Designing a minibinder against the ferric uptake regulation protein

Target, the ferric uptake regulation protein: MKIDEAIQVLKDKGYKYTDKRRDMVTILKDEDKYLSAKQIQLAMNDKYPGISFDTVYRNLHTFNELHIVETTEWAGEKKFRLACTNHHHHHFICESCGDTKVIEHCPMAVFQEEIPDVEIRSHKIELYGLCEKCK

Starting binder: NAARIRFYRQLIAILRREELSAEEKKAAVRRLARRAERQEDFAGKPQFLDHLEELMDDVMQPNFDPRKEIRFIEAFIRYLQQ

Computed backbone of the complex, before any changes:
């Protein structure tokens, strides 16, 4: 998702434009990986010294409700990344540094063949391990 | 975290009051936020005061849904208690 597209989604849903919201989306776009709310707070602190965790977490929740961000939960901690515009991809997530890699092939046709009598309505496939830098 | 959790529980209590109209809830949330601004626990914490201002902006929007907000706040309180 482009930064301006995300800002337009917020405006269309009646949310006030703020520099903080744009800068949060920018961080998510530039990092292009799953980040914790605390990592995003730290990145925001350069421009917004002492920014409240409550502010960051609330805005990330809003972004998730509006499908601007995707979430995953890893080691008991919720992580956030900017949503992709394509729905047919999955992620590898480095457990050490949070680096993400997009997996574009969807294996669901194979899985559906193994359980042919069910209707699969949704799925989430994530791979966890160590990236090339952390292995 | 005790003072912030108290604030959020008070906020939930207002949002859960089905006998209040949407406008009555908005007025009550505004009063809660103004009271919090004067509280000793928050008076020297401009970051939390800035958070309250953003929260009030969102609550005042026509599309504000108290039920979604309650679910978020309950999850956030659990996070704060870890």
């Amino acid at each position: 998702m482009k930064i301006d597209e995300a800002i337009q989604v917020l405006k269309d849903k009646g949310y006030k434009y703020t520099d903080k919201r744009r800068d949060m989306v920018t961080i998510l776009k530039d990092e292009d990986k799953y980040l914790s709310a605390k990592q995003i707070q730290l990145a925001m602190n350069d421009k917004y010294p002492g920014i409240s965790f409550d502010t960051v977490y609330r805005n990330l929740h809003t972004f998730n409700e509006l499908h601007i961000v995707e979430t995953t939960e890893w080691a008991g901690e919720k992580k956030f990344r900017l949503a992709c515009t394509n729905h047919h991809h999955h992620h590898f997530i480095c457990e050490s540094c949070g680096d993400t890699k997009v997996i574009e092939h969807c294996p669901m046709a194979v899985f559906q063949e193994e359980i042919p009598d069910v209707e699969i309505r949704s799925h989430k496939i994530e791979l966890y391990g160590l990236c090339e830098k952390c292995k | 975290n005790a003072a912030r959790i108290r604030f959020y529980r008070q906020l939930i209590a207002i949002l859960r009051r089905e006998e209040l109209s949407a406008e009555e809830k908005k007025a009550a949330v505004r009063r809660l936020a103004r009271r919090a601004e004067r509280q000793e626990d928050f008076a020297g914490k401009p970051q939390f005061l800035d958070h309250l201002e953003e929260l009030m902006d969102d609550v005042m929007q026509p599309n504000f849904d108290p039920r979604k907000e309650i679910r978020f706040i309950e999850a956030f309180i659990r996070y704060l208690q870890q």

All structures and outcomes described here came from computed predictions, not from measurements.

Trial 1. The Glu69Asn variant showed reduced predicted binding relative to the parent, meaning the best design so far, here the starting binder. Glu69, in binder helix 4, had formed a salt bridge with target Arg58. The shorter, neutral asparagine could not supply that charge, a likely reason why the variant could not be placed reliably on the target. The parent was kept.

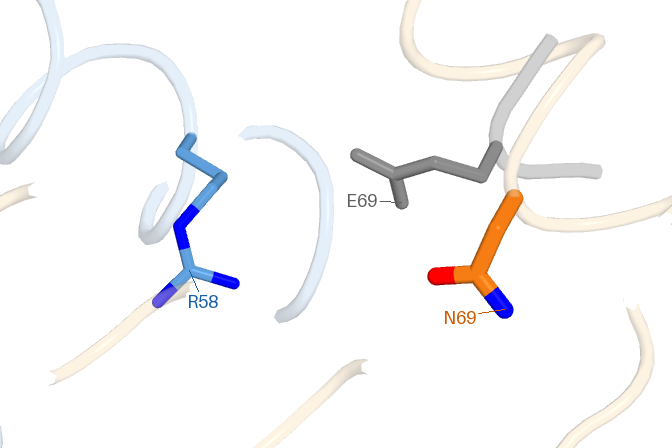
Glu69Asn beside target Arg58, with the old side chain in gray, the new one in orange and the target residue in blue. These views use one predicted model apiece and draw its polar contacts as dashes; the discussion ignores those that don't recur across predictions.

Trial 2. For Glu54Lys, the prediction was a large loss of binding. Glu54, in binder helix 3, had made a salt bridge with target Lys20 and a hydrogen bond to target Asn59. No dependable binding geometry emerged with lysine, which probably turned attraction into repulsion. The change was discarded.

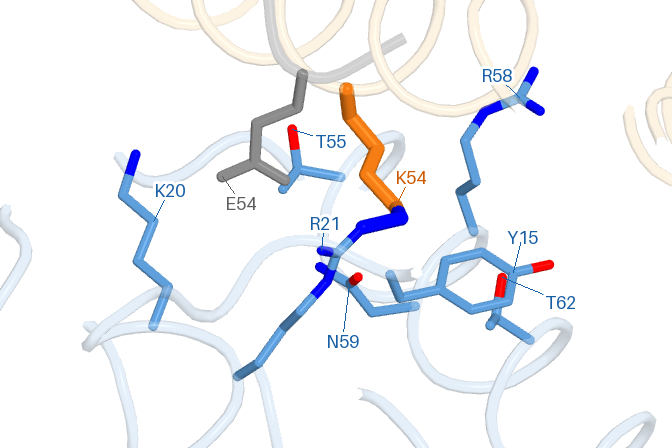
Glu54Lys among target residues including Lys20, Arg21, Arg58 and Asn59.

Trial 3. The model suggested that Glu54Arg left affinity far lower than the parent's. Arginine offered hydrogen-bonding groups, but it could not replace glutamate as a charge partner for target Lys20, and the binder's placement was again uncertain. The similar results with lysine and arginine pointed to charge as the cause. The parent stood.

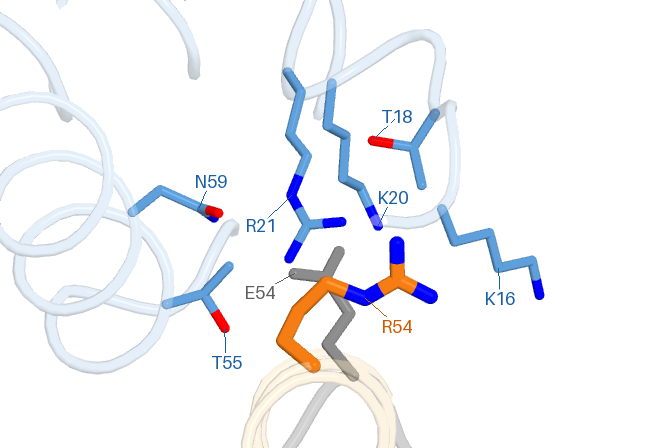
Glu54Arg with nearby target residues, including Lys16, Lys20, Arg21 and Asn59.

Trial 4. The computed effect of Phe72Arg was roughly neutral for binding. Phe72, in binder helix 4, had rested against target Tyr57, Arg58 and His61. Arginine instead hydrogen-bonded to target Tyr15 and Thr62, lay against His61 and Thr62, and formed a salt bridge with Glu65. Elsewhere, binder Glu54 gained a salt bridge to target Arg58, while binder Gln47 lost its packing against target Ser52. The polar gains apparently offset the lost aromatic packing, and the change was not adopted.

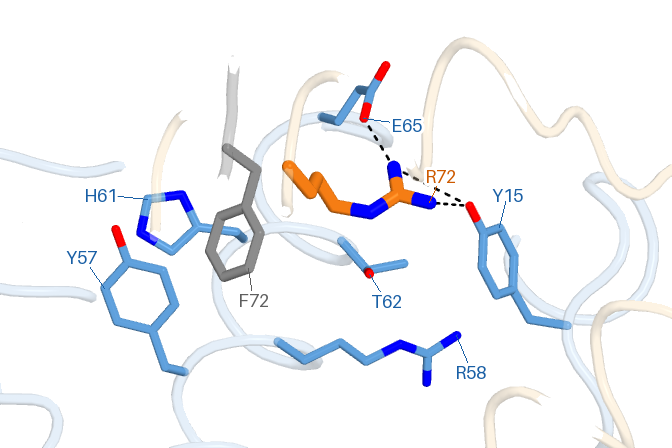
Phe72Arg with target Tyr15, Tyr57, Arg58, His61, Thr62 and Glu65.

Trial 5. The result for Arg4Leu was much poorer predicted binding. Arg4, in binder helix 1, had formed a salt bridge with target Asp54. Leucine offered that carboxylate neither charge nor hydrogen bonds, which may explain why no well-defined complex was found. Arginine was retained.

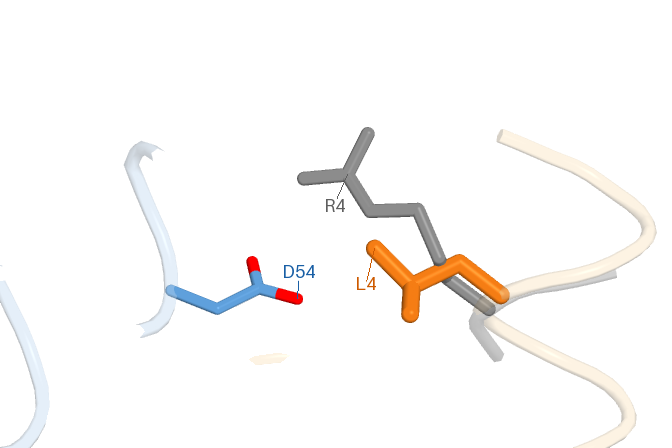
Arg4Leu beside target Asp54.

Trial 6. With Asp57Ala, the binder was expected to hold on about as tightly as the parent. Asp57, in binder helix 3, had formed a salt bridge with target Lys16, whereas alanine made no consistent contact. This ion pair seemed to contribute little, as can happen when water competes for the charged groups. The parent was kept.

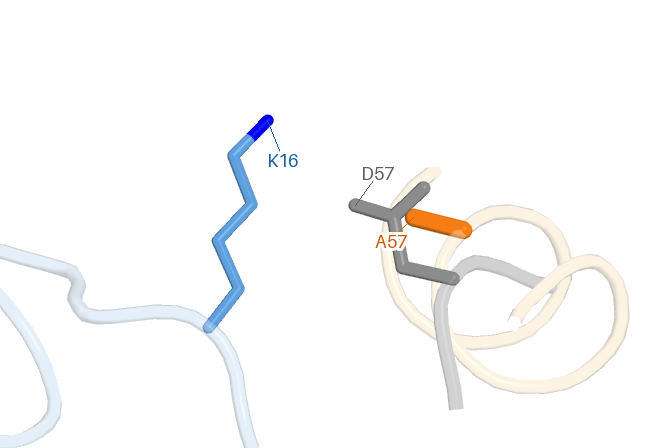
Asp57Ala beside target Lys16.

Trial 7. The Phe72Lys variant showed reduced binding in the model. Like arginine, lysine traded the ring's packing for hydrogen bonds to target Tyr15 and Thr62. It also lay against target His61, Thr62 and Glu65, but formed no salt bridge and brought its positive charge close to target Arg58. Those differences plausibly separated it from arginine, and the change was dropped.

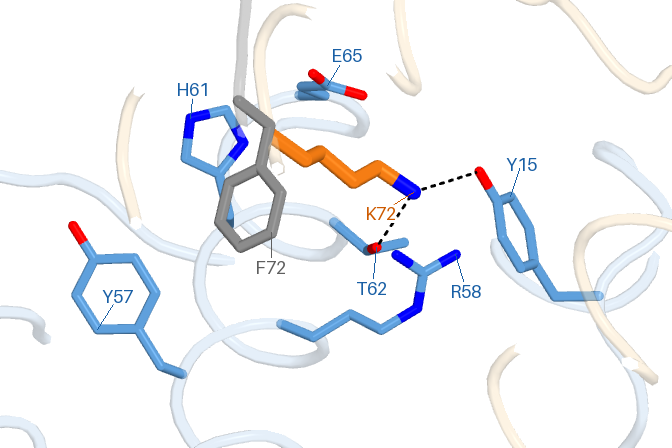
Phe72Lys with target Tyr15, Tyr57, Arg58, His61, Thr62 and Glu65.

Trial 8. For Leu11Ile, the prediction was essentially no effect on binding. Neither side chain at this position in binder helix 1 made lasting contact with the target, so exchanging similar hydrophobic residues presumably disturbed little. Leucine stayed.

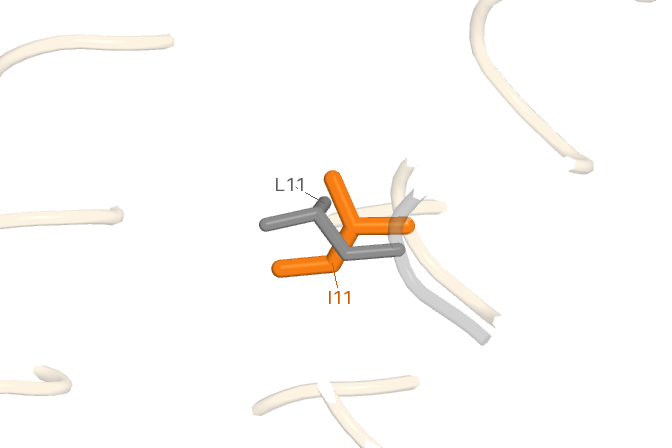
Leu11Ile, with no target residue near enough to be drawn.

Trial 9. The model suggested that Phe76Gln left affinity lower than before. Phe76, in binder helix 4, had packed against target Phe53, Asp54 and Tyr57. A polar amide was probably a poor match for this largely aromatic surface, and the variant had no trustworthy bound arrangement. It was set aside.

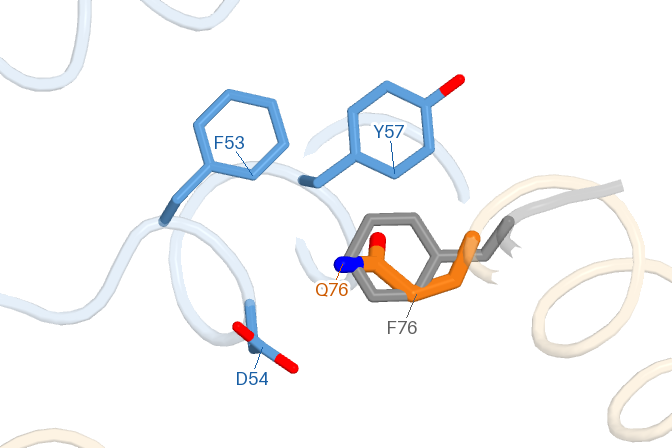
Phe76Gln with target Phe53, Asp54 and Tyr57.

Trial 10. The computed effect of Glu69Leu was strongly unfavorable for binding. Leucine removed the charge that had paired with target Arg58, and the complex could not be modelled with confidence. The penalty exceeded that of asparagine, perhaps because leucine also lacked any polar group to offer the arginine. Glutamate was retained.

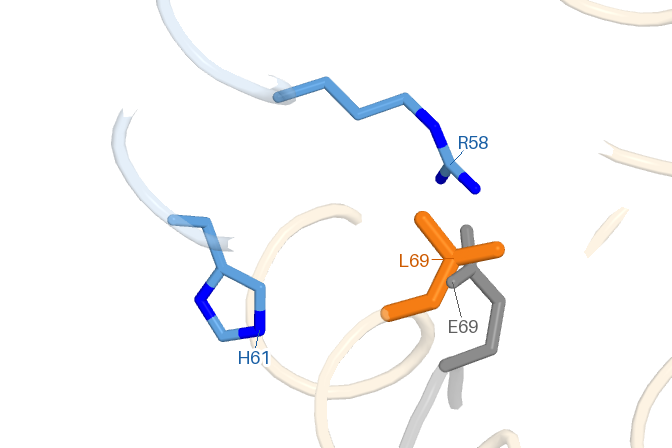
Glu69Leu laid onto the parent's pose, with target Arg58 and His61.

Trial 11. The result for Phe76Ile was much poorer predicted binding. Phenylalanine had covered target Phe53, Asp54 and Tyr57, but the isoleucine variant found no convincing position on the target. Because it fared worse than glutamine, hydrophobicity alone seemed insufficient here, and its short, β-branched shape may have fitted badly. The parent stood.

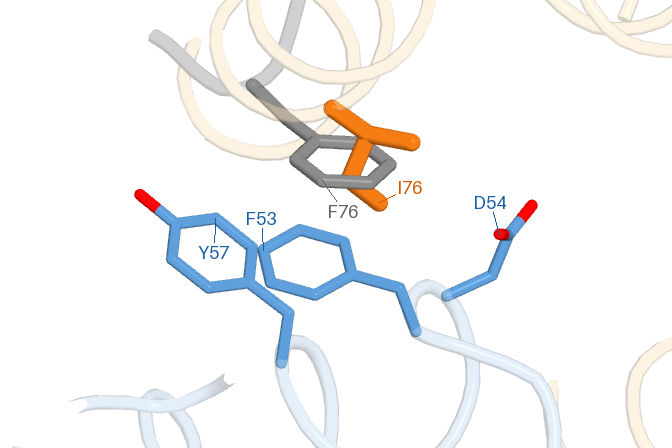
Phe76Ile with target Phe53, Asp54 and Tyr57.

Trial 12. With Phe76Met, predicted binding was on par with the parent's. Methionine preserved the packing against target Phe53, Asp54 and Tyr57, probably because its flexible nonpolar chain could reach where the ring had been. Salt bridges appeared from binder Glu54 to target Arg58 and from binder Arg71 to target Glu65, while that from binder Asp50 to target Lys20 disappeared. The change was not carried forward.

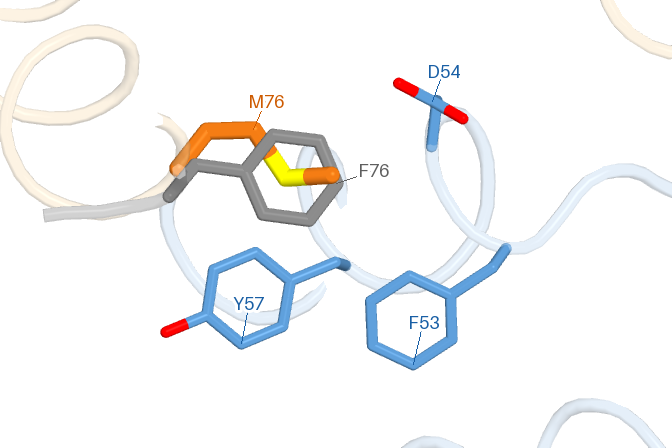
Phe76Met with target Phe53, Asp54 and Tyr57.

Trial 13. The Asp58Gly variant showed reduced predicted binding. Asp58, in binder helix 3, had lain against target Tyr15 and formed salt bridges with target Arg21 and Arg58. Glycine only grazed Tyr15. Lost charge pairing was the likely cause, possibly compounded by glycine's tendency to destabilize helices. Aspartate was kept.

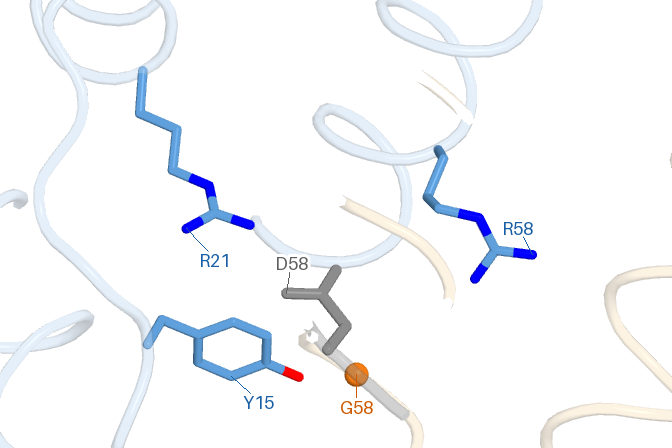
Asp58Gly with target Tyr15, Arg21 and Arg58.

Trial 14. For His51Lys, the prediction was weaker binding. His51, in binder helix 3, had rested against target Asp54. Although lysine could in principle pair with that aspartate, no reliable complex emerged. Repulsion from nearby target Arg58 was possible, but the contacts did not establish a cause. The change was discarded.

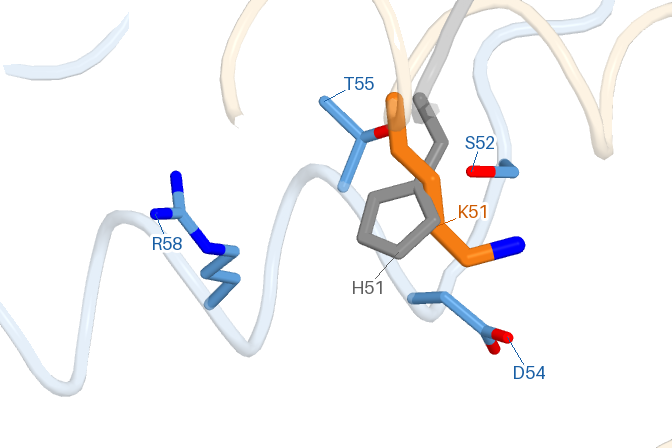
His51Lys with target Ser52, Asp54, Thr55 and Arg58.

Trial 15. The model suggested that Arg4Phe left affinity far below the parent's. The aromatic ring could not reproduce the salt bridge to target Asp54, and the binding mode became uncertain. Together with the leucine result, this implied that nonpolar bulk was no substitute for arginine's charge and reach. The parent was kept.

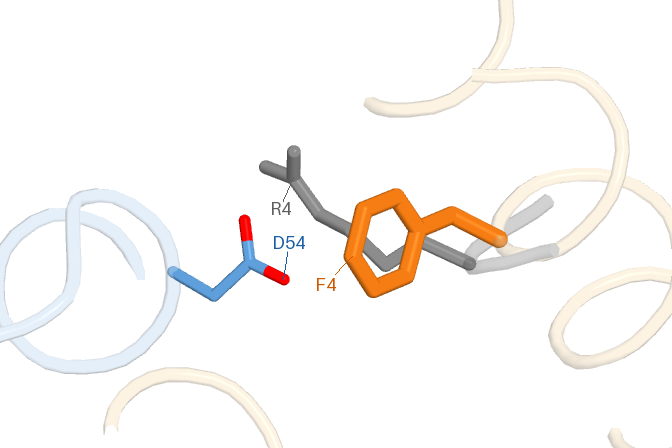
Arg4Phe beside target Asp54.

Trial 16. The computed effect of Asn63Gly was strongly favorable for binding. Asn63, in the binder loop between helices 3 and 4, had hydrogen-bonded to the backbone of target Lys13, whereas glycine merely brushed target Lys13 and Gly14. Farther away, binder Gln47 exchanged packing against target Gly50 for a backbone hydrogen bond to target Ser52. Binder Asp50 gave up its salt bridge with target Lys20 and hydrogen-bonded to the backbone and side chain of Ser52, while binder His51 lost its packing against target Asp54. The local contacts did not explain the gain, but glycine's backbone freedom may have let the binder settle differently. This variant became the parent.

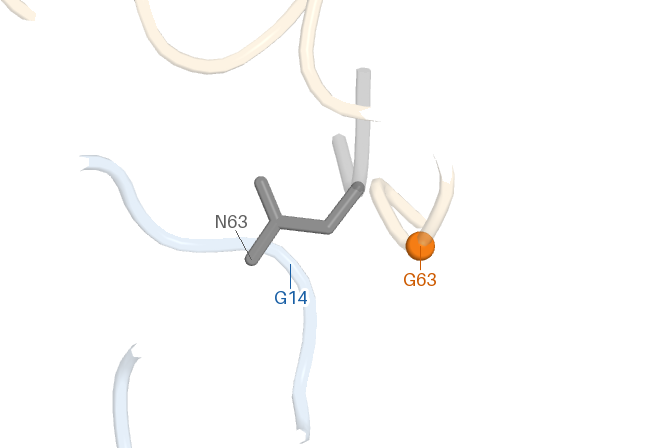
Asn63Gly near target Gly14, with the old binder laid onto the new pose.

Trial 17. With Lys68Arg, the binder was expected to bind more tightly than its Gly63 parent. Lys68, in binder helix 4, had made only glancing contact with target Lys13, Tyr15 and Leu66. Arginine hydrogen-bonded to target Tyr15 and packed against Tyr15, Glu65 and Leu66. Its broad, flat guanidinium group probably suited this surface better than lysine's small amino group. The change was carried forward alongside Asn63Gly.

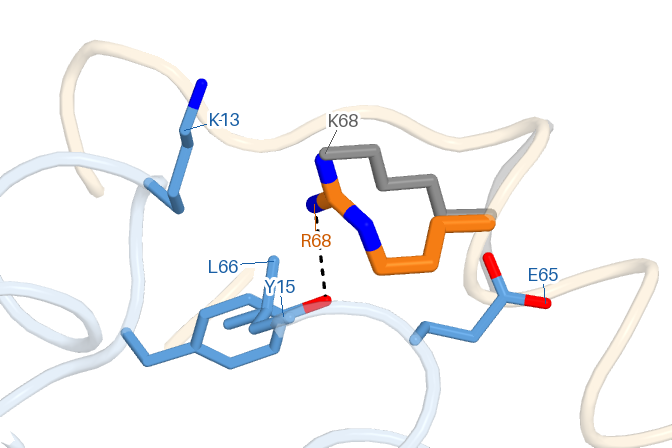
Lys68Arg with target Lys13, Tyr15, Glu65 and Leu66.

Trial 18. The Phe76Met variant, made this time from the parent carrying Gly63 and Arg68, showed reduced predicted binding. Methionine again contacted target Phe53, Asp54 and Tyr57, and binder Phe48 and Asp58 gained packing against target Asp54 and Arg58, respectively. However, binder Gln47 and Asp50 lost their hydrogen bonds to target Ser52. The starting binder had lacked those bonds, which may explain why the same change had been tolerated there. Phenylalanine was retained.

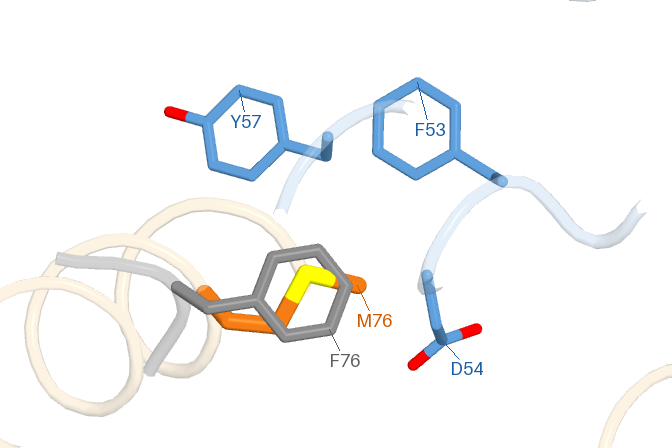
Phe76Met with target Phe53, Asp54 and Tyr57.

Trial 19. For Ile73Ser, the prediction was a loss of binding. Neither residue at this position in binder helix 4 touched the target consistently. Nevertheless, binder Asp50 lost its hydrogen bonds to target Ser52 and Thr55 and paired again with target Lys20, while binder Phe48 and Asp58 gained packing against target Asp54 and Arg58, respectively. The small, polar serine may have loosened the binder's own packing and shifted the interface indirectly. The parent was kept.

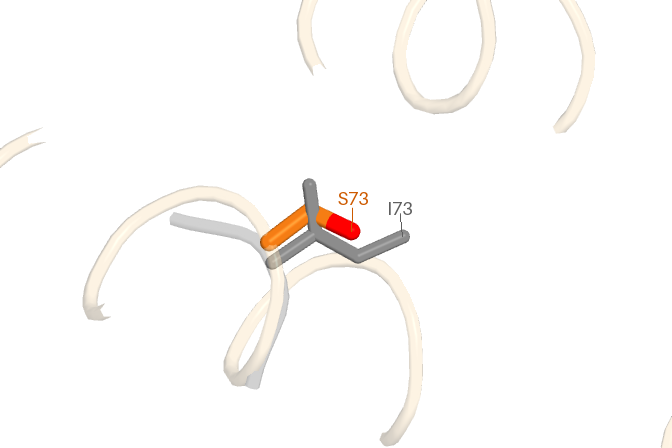
Ile73Ser, with no target residue near enough to be drawn.

The best design combined Asn63Gly and Lys68Arg. Its interface was modelled with confidence, and its predicted binding was far better than that of the starting binder.

Final binder: NAARIRFYRQLIAILRREELSAEEKKAAVRRLARRAERQEDFAGKPQFLDHLEELMDDVMQPGFDPRREIRFIEAFIRYLQQ

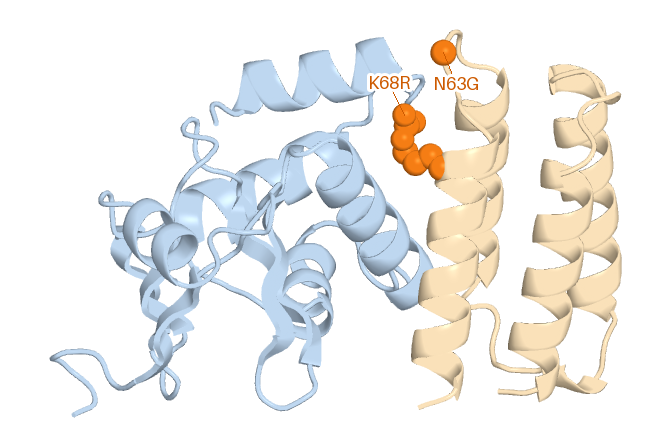
The whole final complex, with the target in pale blue, the binder in pale orange and the changes Asn63Gly and Lys68Arg as orange spheres.

Overall, the predictions favored acidic binder residues facing the target's basic patch. In the final model, binder Glu54 and Asp58 paired with target Arg21 and Arg58, and binder Glu69 also paired with Arg58. Binder Asp57 appeared dispensable in the starting design. Target Asp54 called for the opposite charge, supplied by binder Arg4, with binder His51 packed alongside and preferred over lysine.

Against target Phe53 and Tyr57, the predictions favored phenylalanine at binder position 76, where methionine matched it only in the starting design. Binder position 72 accepted either phenylalanine or an arginine that reached target Glu65. The gains came from glycine at binder loop position 63, accompanied by hydrogen bonds from binder Gln47 and Asp50 to target Ser52, and from arginine at binder position 68 against target Tyr15.

In the binder, the predictions argued against a positive charge at position 54, loss of the acid at 58 or 69, a hydrophobic residue at 4, lysine at 51 or 72, and glutamine or isoleucine at 76. They also favored keeping the hydrophobic Ile73 over serine, even though it lay outside the direct interface.